User: What surface does this minibinder cover on its target, DNA-directed RNA polymerase subunit Rpo4 from Staphylothermus marinus?

Target sequence: MSRKPEFRVIETRLLSNPEALKLLSKAHSRIMEKEASAPFMIVKTLDYLKKFSKIDPDKAEEIRNILENYGLREESIVMLMNICPRNVDEARILLEYEERFIETKVVEEIVDKLKQYCRET

Starting binder sequence: EVPEEVVDNVRRAAGAVPPPRDTGLFFYVRVVEDDDEPVDVVFYVDPRGNVFNLTDELERLRRRRR

Predicted starting complex, target first:
């Protein structure tokens, strides 16, 4: 009669930089309402994410859902969102993980969708 | 506190992401302990494979305040 707490993982998601930025920014704001400071690692991580995220954190879920409709692997979606490829050639490099050929027209559509969310470098 | 089995799950997920990686990876994990309400945790896995529970670090600071 041994009883241990049972933990059950309901969901695991690889996050793009703007998605991580949104989640950590929300958590940081909650802490700063009651604390004088946040741990240095959190501050450093947020600084990185703010500098390198190319998609508005509030729009990240929207573009992620669009990319999921193309049947892409999670890893490909995250790389696309982090890198924001500017053309088909750059996008194809990021899509090598798919291990299948994606028609050029579809890759063009993906790039065009990303351009609506990705800001200039 | 998140158990080591959840951390190991994140480590395995990070190992499945294809190289190369000059930067780390971020994972969102939703976990339920017994029948309690789900908890959302953000993990960071550095390029060497070390796993950091970013959400737990924030929550510990709140709890230590009383």

Reply: It covers an extended segment near the target's N-terminus and the helices beside it. The binder's first strand pairs, backbone to backbone, with the target stretch from E6 to L15. Binder side chains also reach a largely hydrophobic helical face, including target A20, L23, L24, M41 and L49, while a binder loop lies against target E75 and Y97. All structures and binding outcomes here are computed, with no measured affinities behind them.

User: The first trial makes three substitutions in the binder: P18I, F52L and L61I. What happens?

Reply: Predicted binding is about the same. Loop residue I61 reaches target I31, E35 and A38 as well as P39, and L52 keeps the phenylalanine's contact with target M41. I18 stays on target Y97 but loses E75. Gains and losses may cancel, and the starting design remains the current lead.

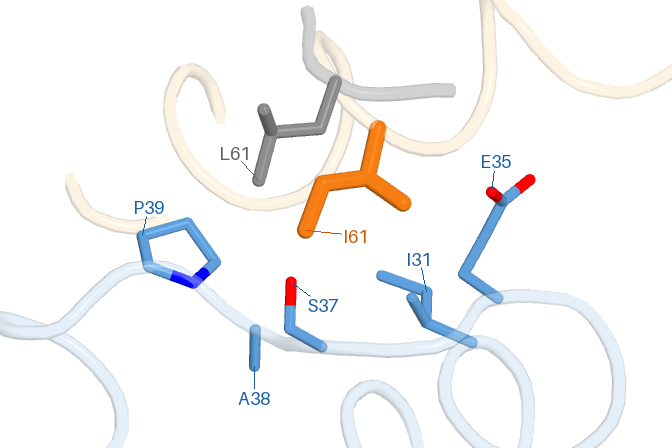
L61I near target I31, E35, A38 and P39, with the old side chain gray, the new one orange and target residues blue. Throughout, dashed lines are the polar contacts of just the one model drawn; the text counts only contacts that most of the models share.

User: What about F26Y and F27T in the first strand?

Reply: The design ranks far worse. Y26 keeps the phenylalanine's contacts with target L15, A20, T45 and L49. The small, polar T27, however, only grazes target L14, where F27 rests against it, and binder L25 loses L14 too. Uncovering that leucine is a plausible cause, though both substitutions arrive together.

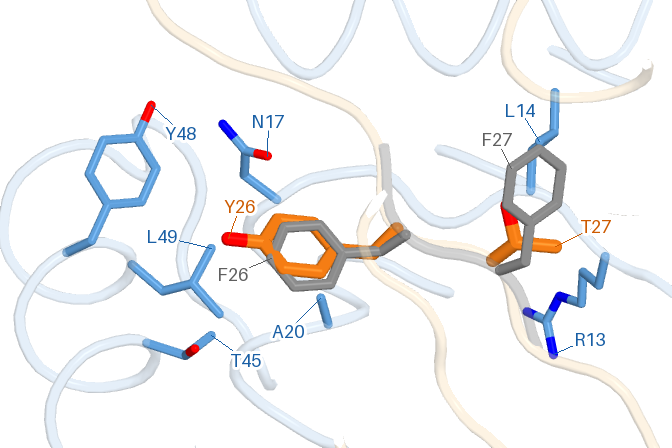
F26Y and F27T beside target L14, A20, T45 and L49.

User: And N9Q, T23R and E59D?

Reply: The ranking hardly moves. Q9, in the binder's helix, settles against target V9, R23 hydrogen-bonds to target Y48, and position 59 stays out of contact. Target R30 gains a salt bridge with binder E57 but also has the like-charged binder R60 nearby. The new contacts bring no net benefit.

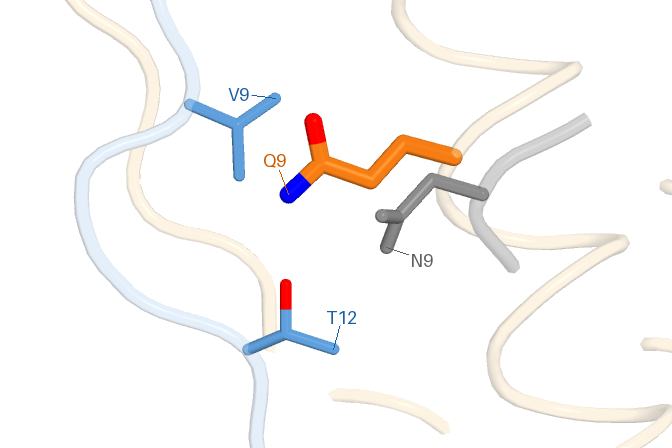
N9Q with target V9 and T12.

User: How do the loop substitutions P18R and P19M fare?

Reply: They are predicted to strengthen binding, and this design becomes the current lead. R18 keeps the proline's contact with target Y97 and adds a salt bridge to E99, despite the positive target R73 nearby. M19 reaches target M79, whereas P19 has no steady partner. Binder V17 and P20 also pick up target L14 and Y97, respectively. Charge pairing and hydrophobic contact could both contribute.

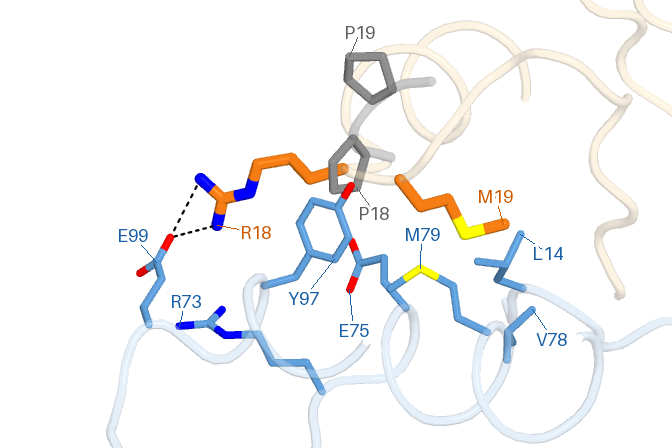
P18R and P19M among target R73, E75, M79, Y97 and E99.

User: On that lead, what do M19L, F26L and L61M do?

Reply: The modelled interaction gets weaker, and the binder sits differently. L26 retains target L15 but loses A20, T45 and L49, and its backbone hydrogen bond moves to R13. L19 loses target M79, while M61 trades target P39 for L23. With the whole pose shifted, no single substitution can be blamed.

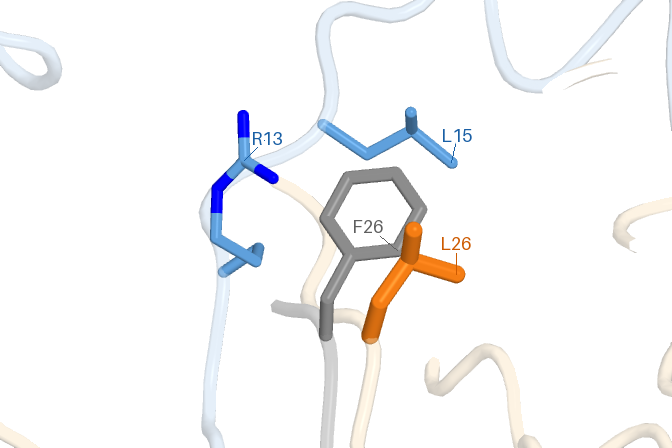
F26L near target R13 and L15, with the old binder laid onto the new pose.

User: Suppose F26L comes with D34G instead?

Reply: This also ranks worse, again with an altered pose. L26 shows the same losses, and G34, just past the strand, gives up the backbone hydrogen bond to target E6. The shared F26L suggests that the aromatic ring helps seat the strand against the target's helices.

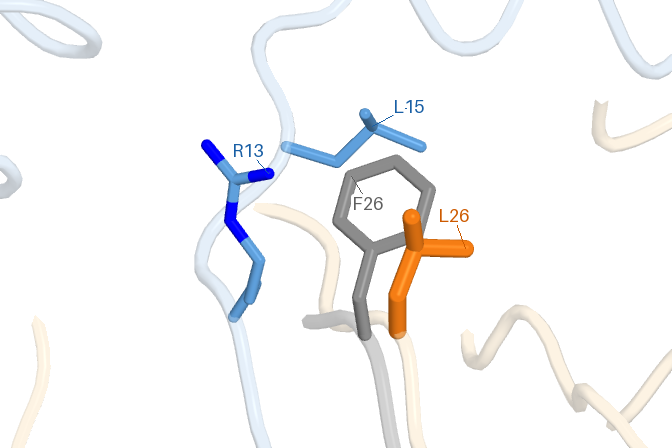
F26L with target R13 and L15, the old binder superimposed on the new pose.

User: What follows from Y28F and R65A?

Reply: Predicted binding is essentially unchanged. In the strand, F28 touches target E11, R13, L15 and L23 just as tyrosine does, so the hydroxyl appears dispensable. A65, near the binder's end, loses a hydrogen bond to the backbone of target K34 at no evident cost.

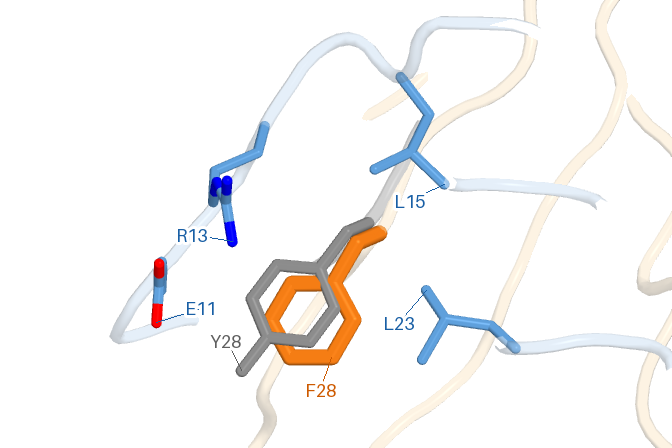
Y28F against target E11, R13, L15 and L23.

User: And F26Y paired with L61Y?

Reply: It ranks level with the current lead. Y26 preserves the phenylalanine's contacts, and Y61 adds target A38 to P39. Since tyrosine is tolerated at binder position 26 here, F27T becomes the likelier cause of the earlier large drop.

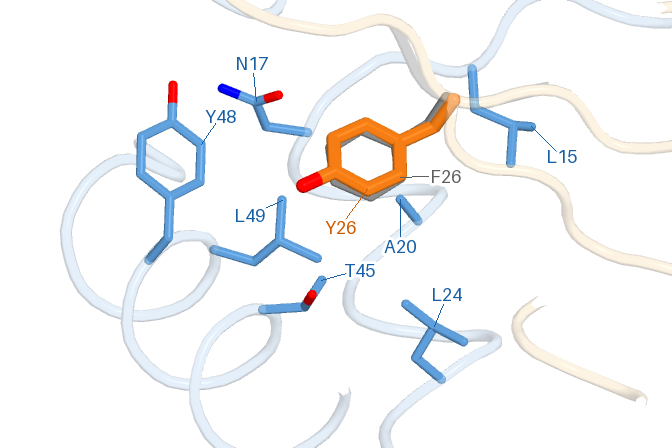
F26Y amid target L15, A20, T45 and L49.

User: Next come V2I, N9H and V32Q. What is the result?

Reply: Predicted binding is stronger, and all three carry forward into the current lead. In the strand, Q32 keeps valine's backbone pairing with target R8 and its contact with I10, while its amide allows another hydrogen bond to R8. H9 retains asparagine's hydrogen bond to target T12 and also lies against V9. Position 2 has no steady contact before or after. The added contacts may explain the gain, but none is isolated.

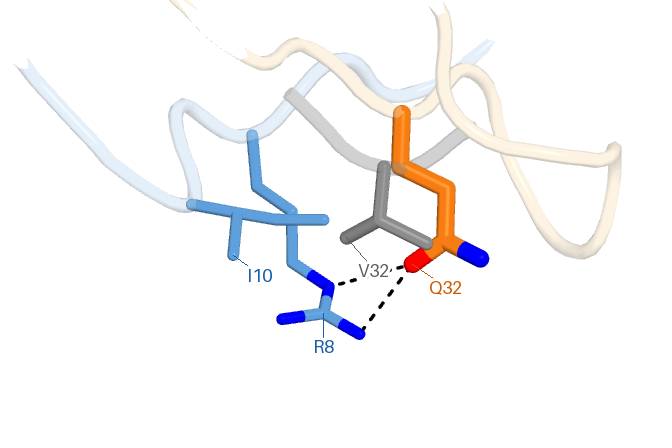
V32Q beside target R8 and I10.

User: How does Y28F with D34G compare?

Reply: It ranks about the same. F28 again reproduces the tyrosine's contacts. G34 loses target P5 and one hydrogen bond to E6, but this time keeps the backbone pairing, and binder R30 gains a salt bridge to target E11. Glycine's tolerance here points further toward F26L in the earlier pairing.

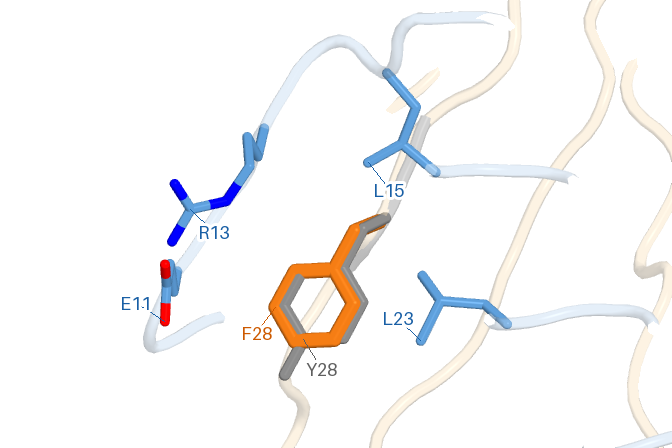
Y28F alongside target E11, R13, L15 and L23.

User: What if V17T joins Y28F and D34G?

Reply: The modelled interaction still holds steady. The more polar T17 only brushes target L14, which valine contacts from the loop. Binder F28 loses target L23 and binder F27 loses target T12, but the strand pairing persists, so these contacts seem expendable in this setting.

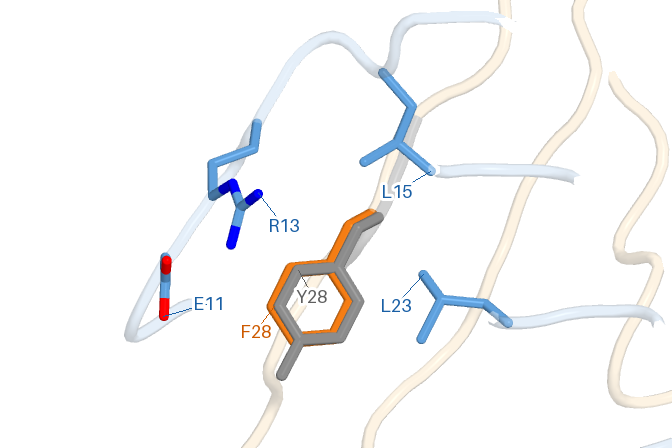
Y28F shown with target E11, R13, L15 and L23.

User: What about P3E and R18W?

Reply: That pair is predicted to weaken binding. W18 gives up the salt bridge to target E99 and a backbone hydrogen bond to E75, and scarcely reaches Y97. E3 loses the proline's contact with target F7, although binder I2 takes it up. Bulk seems a poor replacement for charge at position 18, but P3E may share the cost.

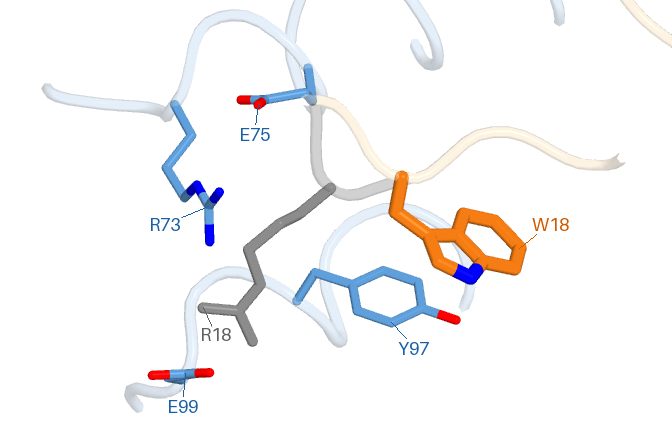
R18W near target R73, E75, Y97 and E99.

User: And Y28F with E33V?

Reply: There is no real change in predicted binding. F28 keeps the ring's contacts, and V33, at the strand's end, holds target F7 but loses P5. Binder Q32 loses its extra hydrogen bond to target R8 and its contact with I10, while binder R30 pairs with target E11. Either that compensates, or the glutamine's contacts matter only modestly.

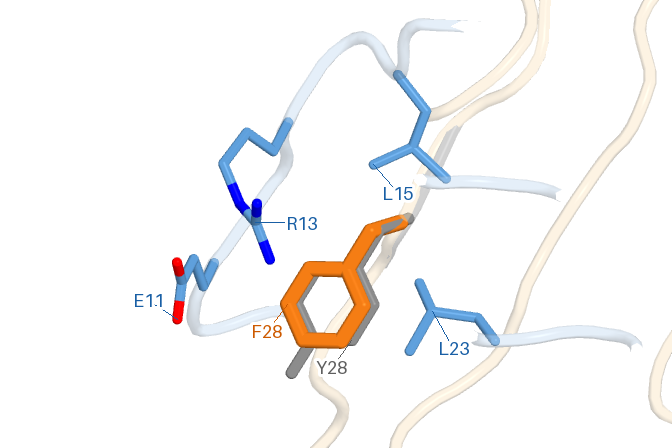
Y28F next to target E11, R13, L15 and L23.

User: Where do V17T and E57A leave things?

Reply: The design ranks on a par with the current lead. T17 shifts from target L14 to E75, and loop position 57 has no steady partner as either glutamate or alanine. Both positions appear to allow some latitude.

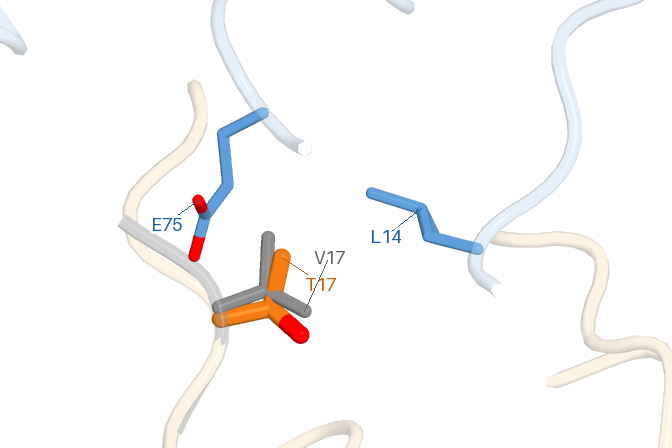
V17T with target L14 and E75.

User: How about E5A with F26L?

Reply: Predicted binding is weaker. E5, in the binder's helix, only skims target F7, so alanine removes little. L26 keeps its backbone bond and touches target L15, A20 and L49, but misses T45. Every design with F26L ranks worse, which suggests that leucine underfills this site.

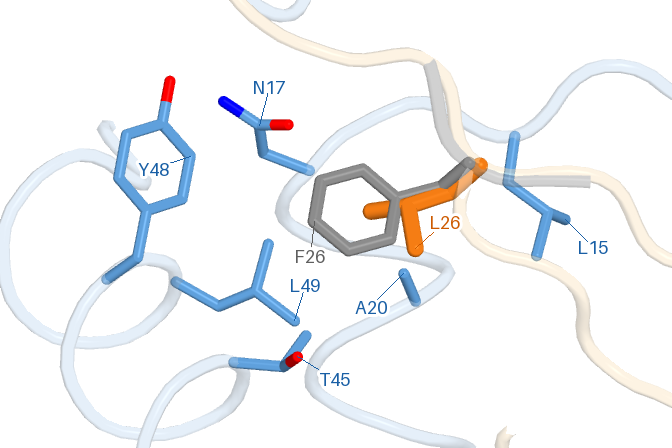
F26L among target L15, A20, T45 and L49.

User: What do D34Y, F52P and L54I do?

Reply: The modelled interaction gets weaker. P52, in the third strand, loses target M41, and proline also lacks the backbone NH used in strand pairing. In the following loop, I54 keeps M41 but loses target L24 and I42. Y34 bonds to target E6 but leaves P5. Thinner hydrophobic coverage is one likely contributor.

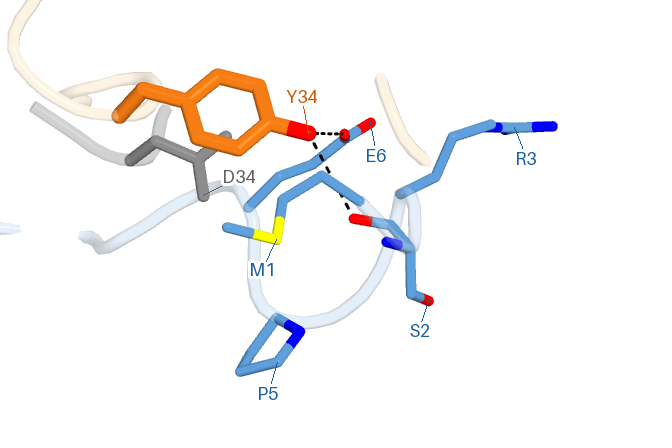
D34Y near target R3, P5 and E6.

User: And D34Y with H9T and T55W?

Reply: It ranks worse than the current lead. Y34 loses target P5 and the hydrogen bonds to E6. T9 still touches target V9 but no longer bonds to T12, and position 55 stays out of contact. The lost hydrogen bonds may be responsible, though their shares are unclear.

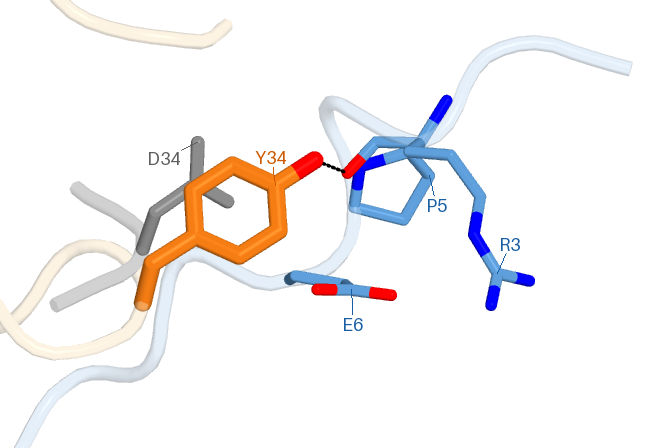
D34Y with target R3, P5 and E6.

User: What happens with M19P and Q32P?

Reply: They are predicted to weaken binding. P19 loses methionine's contacts with target E75, V78 and M79, and binder R18 loses its salt bridge to target E99. P32 still touches target R8 and I10 but forms neither hydrogen bond to R8, as fits a residue with no backbone NH or polar side chain. Either proline could account for the decline.

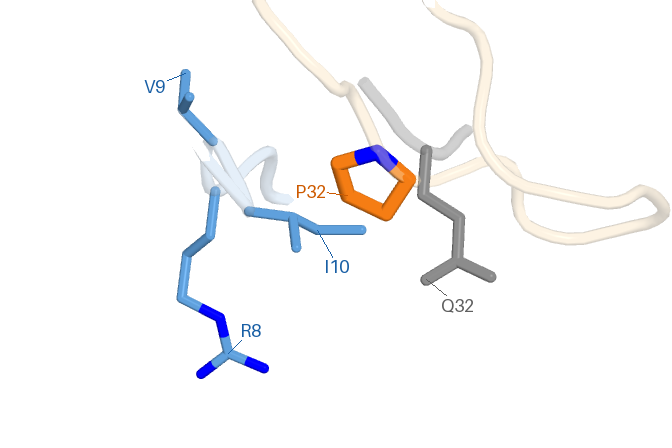
Q32P beside target R8, V9 and I10.

User: Which design comes out best overall?

Reply: The one carrying V2I, N9H, P18R, P19M and V32Q. It ranks far better than the start, and its interface is predicted with confidence.

Final binder sequence: EIPEEVVDHVRRAAGAVRMPRDTGLFFYVRVQEDDDEPVDVVFYVDPRGNVFNLTDELERLRRRRR

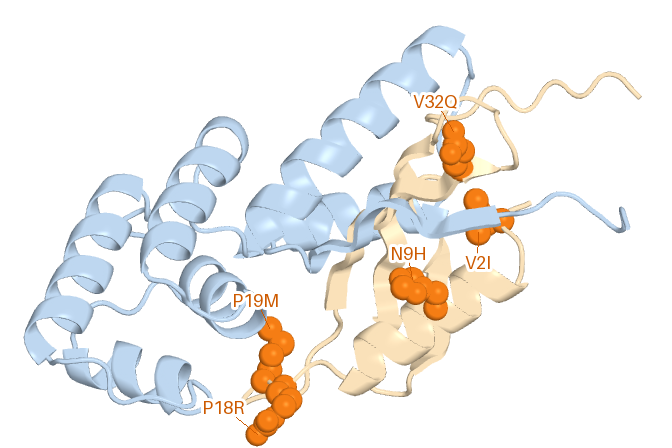
The whole final complex, with the target pale blue, the binder pale orange and side chains that differ from the start as orange spheres.

User: So what does this target want from a binder?

Reply: The predictions favor an unbroken strand paired along target E6 to L15, with aromatic side chains at binder positions 26 to 28. Position 26 takes phenylalanine or tyrosine against target L15, A20, T45 and L49, F27 covers target L14, and position 28 accepts either ring.

Around that core, they favor arginine at binder position 18 near target E99, and methionine at 19 against target V78 and M79. Histidine at 9 and glutamine at 32 offer hydrogen bonds to target T12 and R8, though both gains come from grouped substitutions. Hydrophobic residues at 52 and 54 cover the patch around target M41, while position 61 tolerates variety.

The predictions argue against leucine at 26 and probably threonine at 27. With less certainty, they also disfavor tryptophan at 18, tyrosine at 34, and proline at 19, 32 or 52.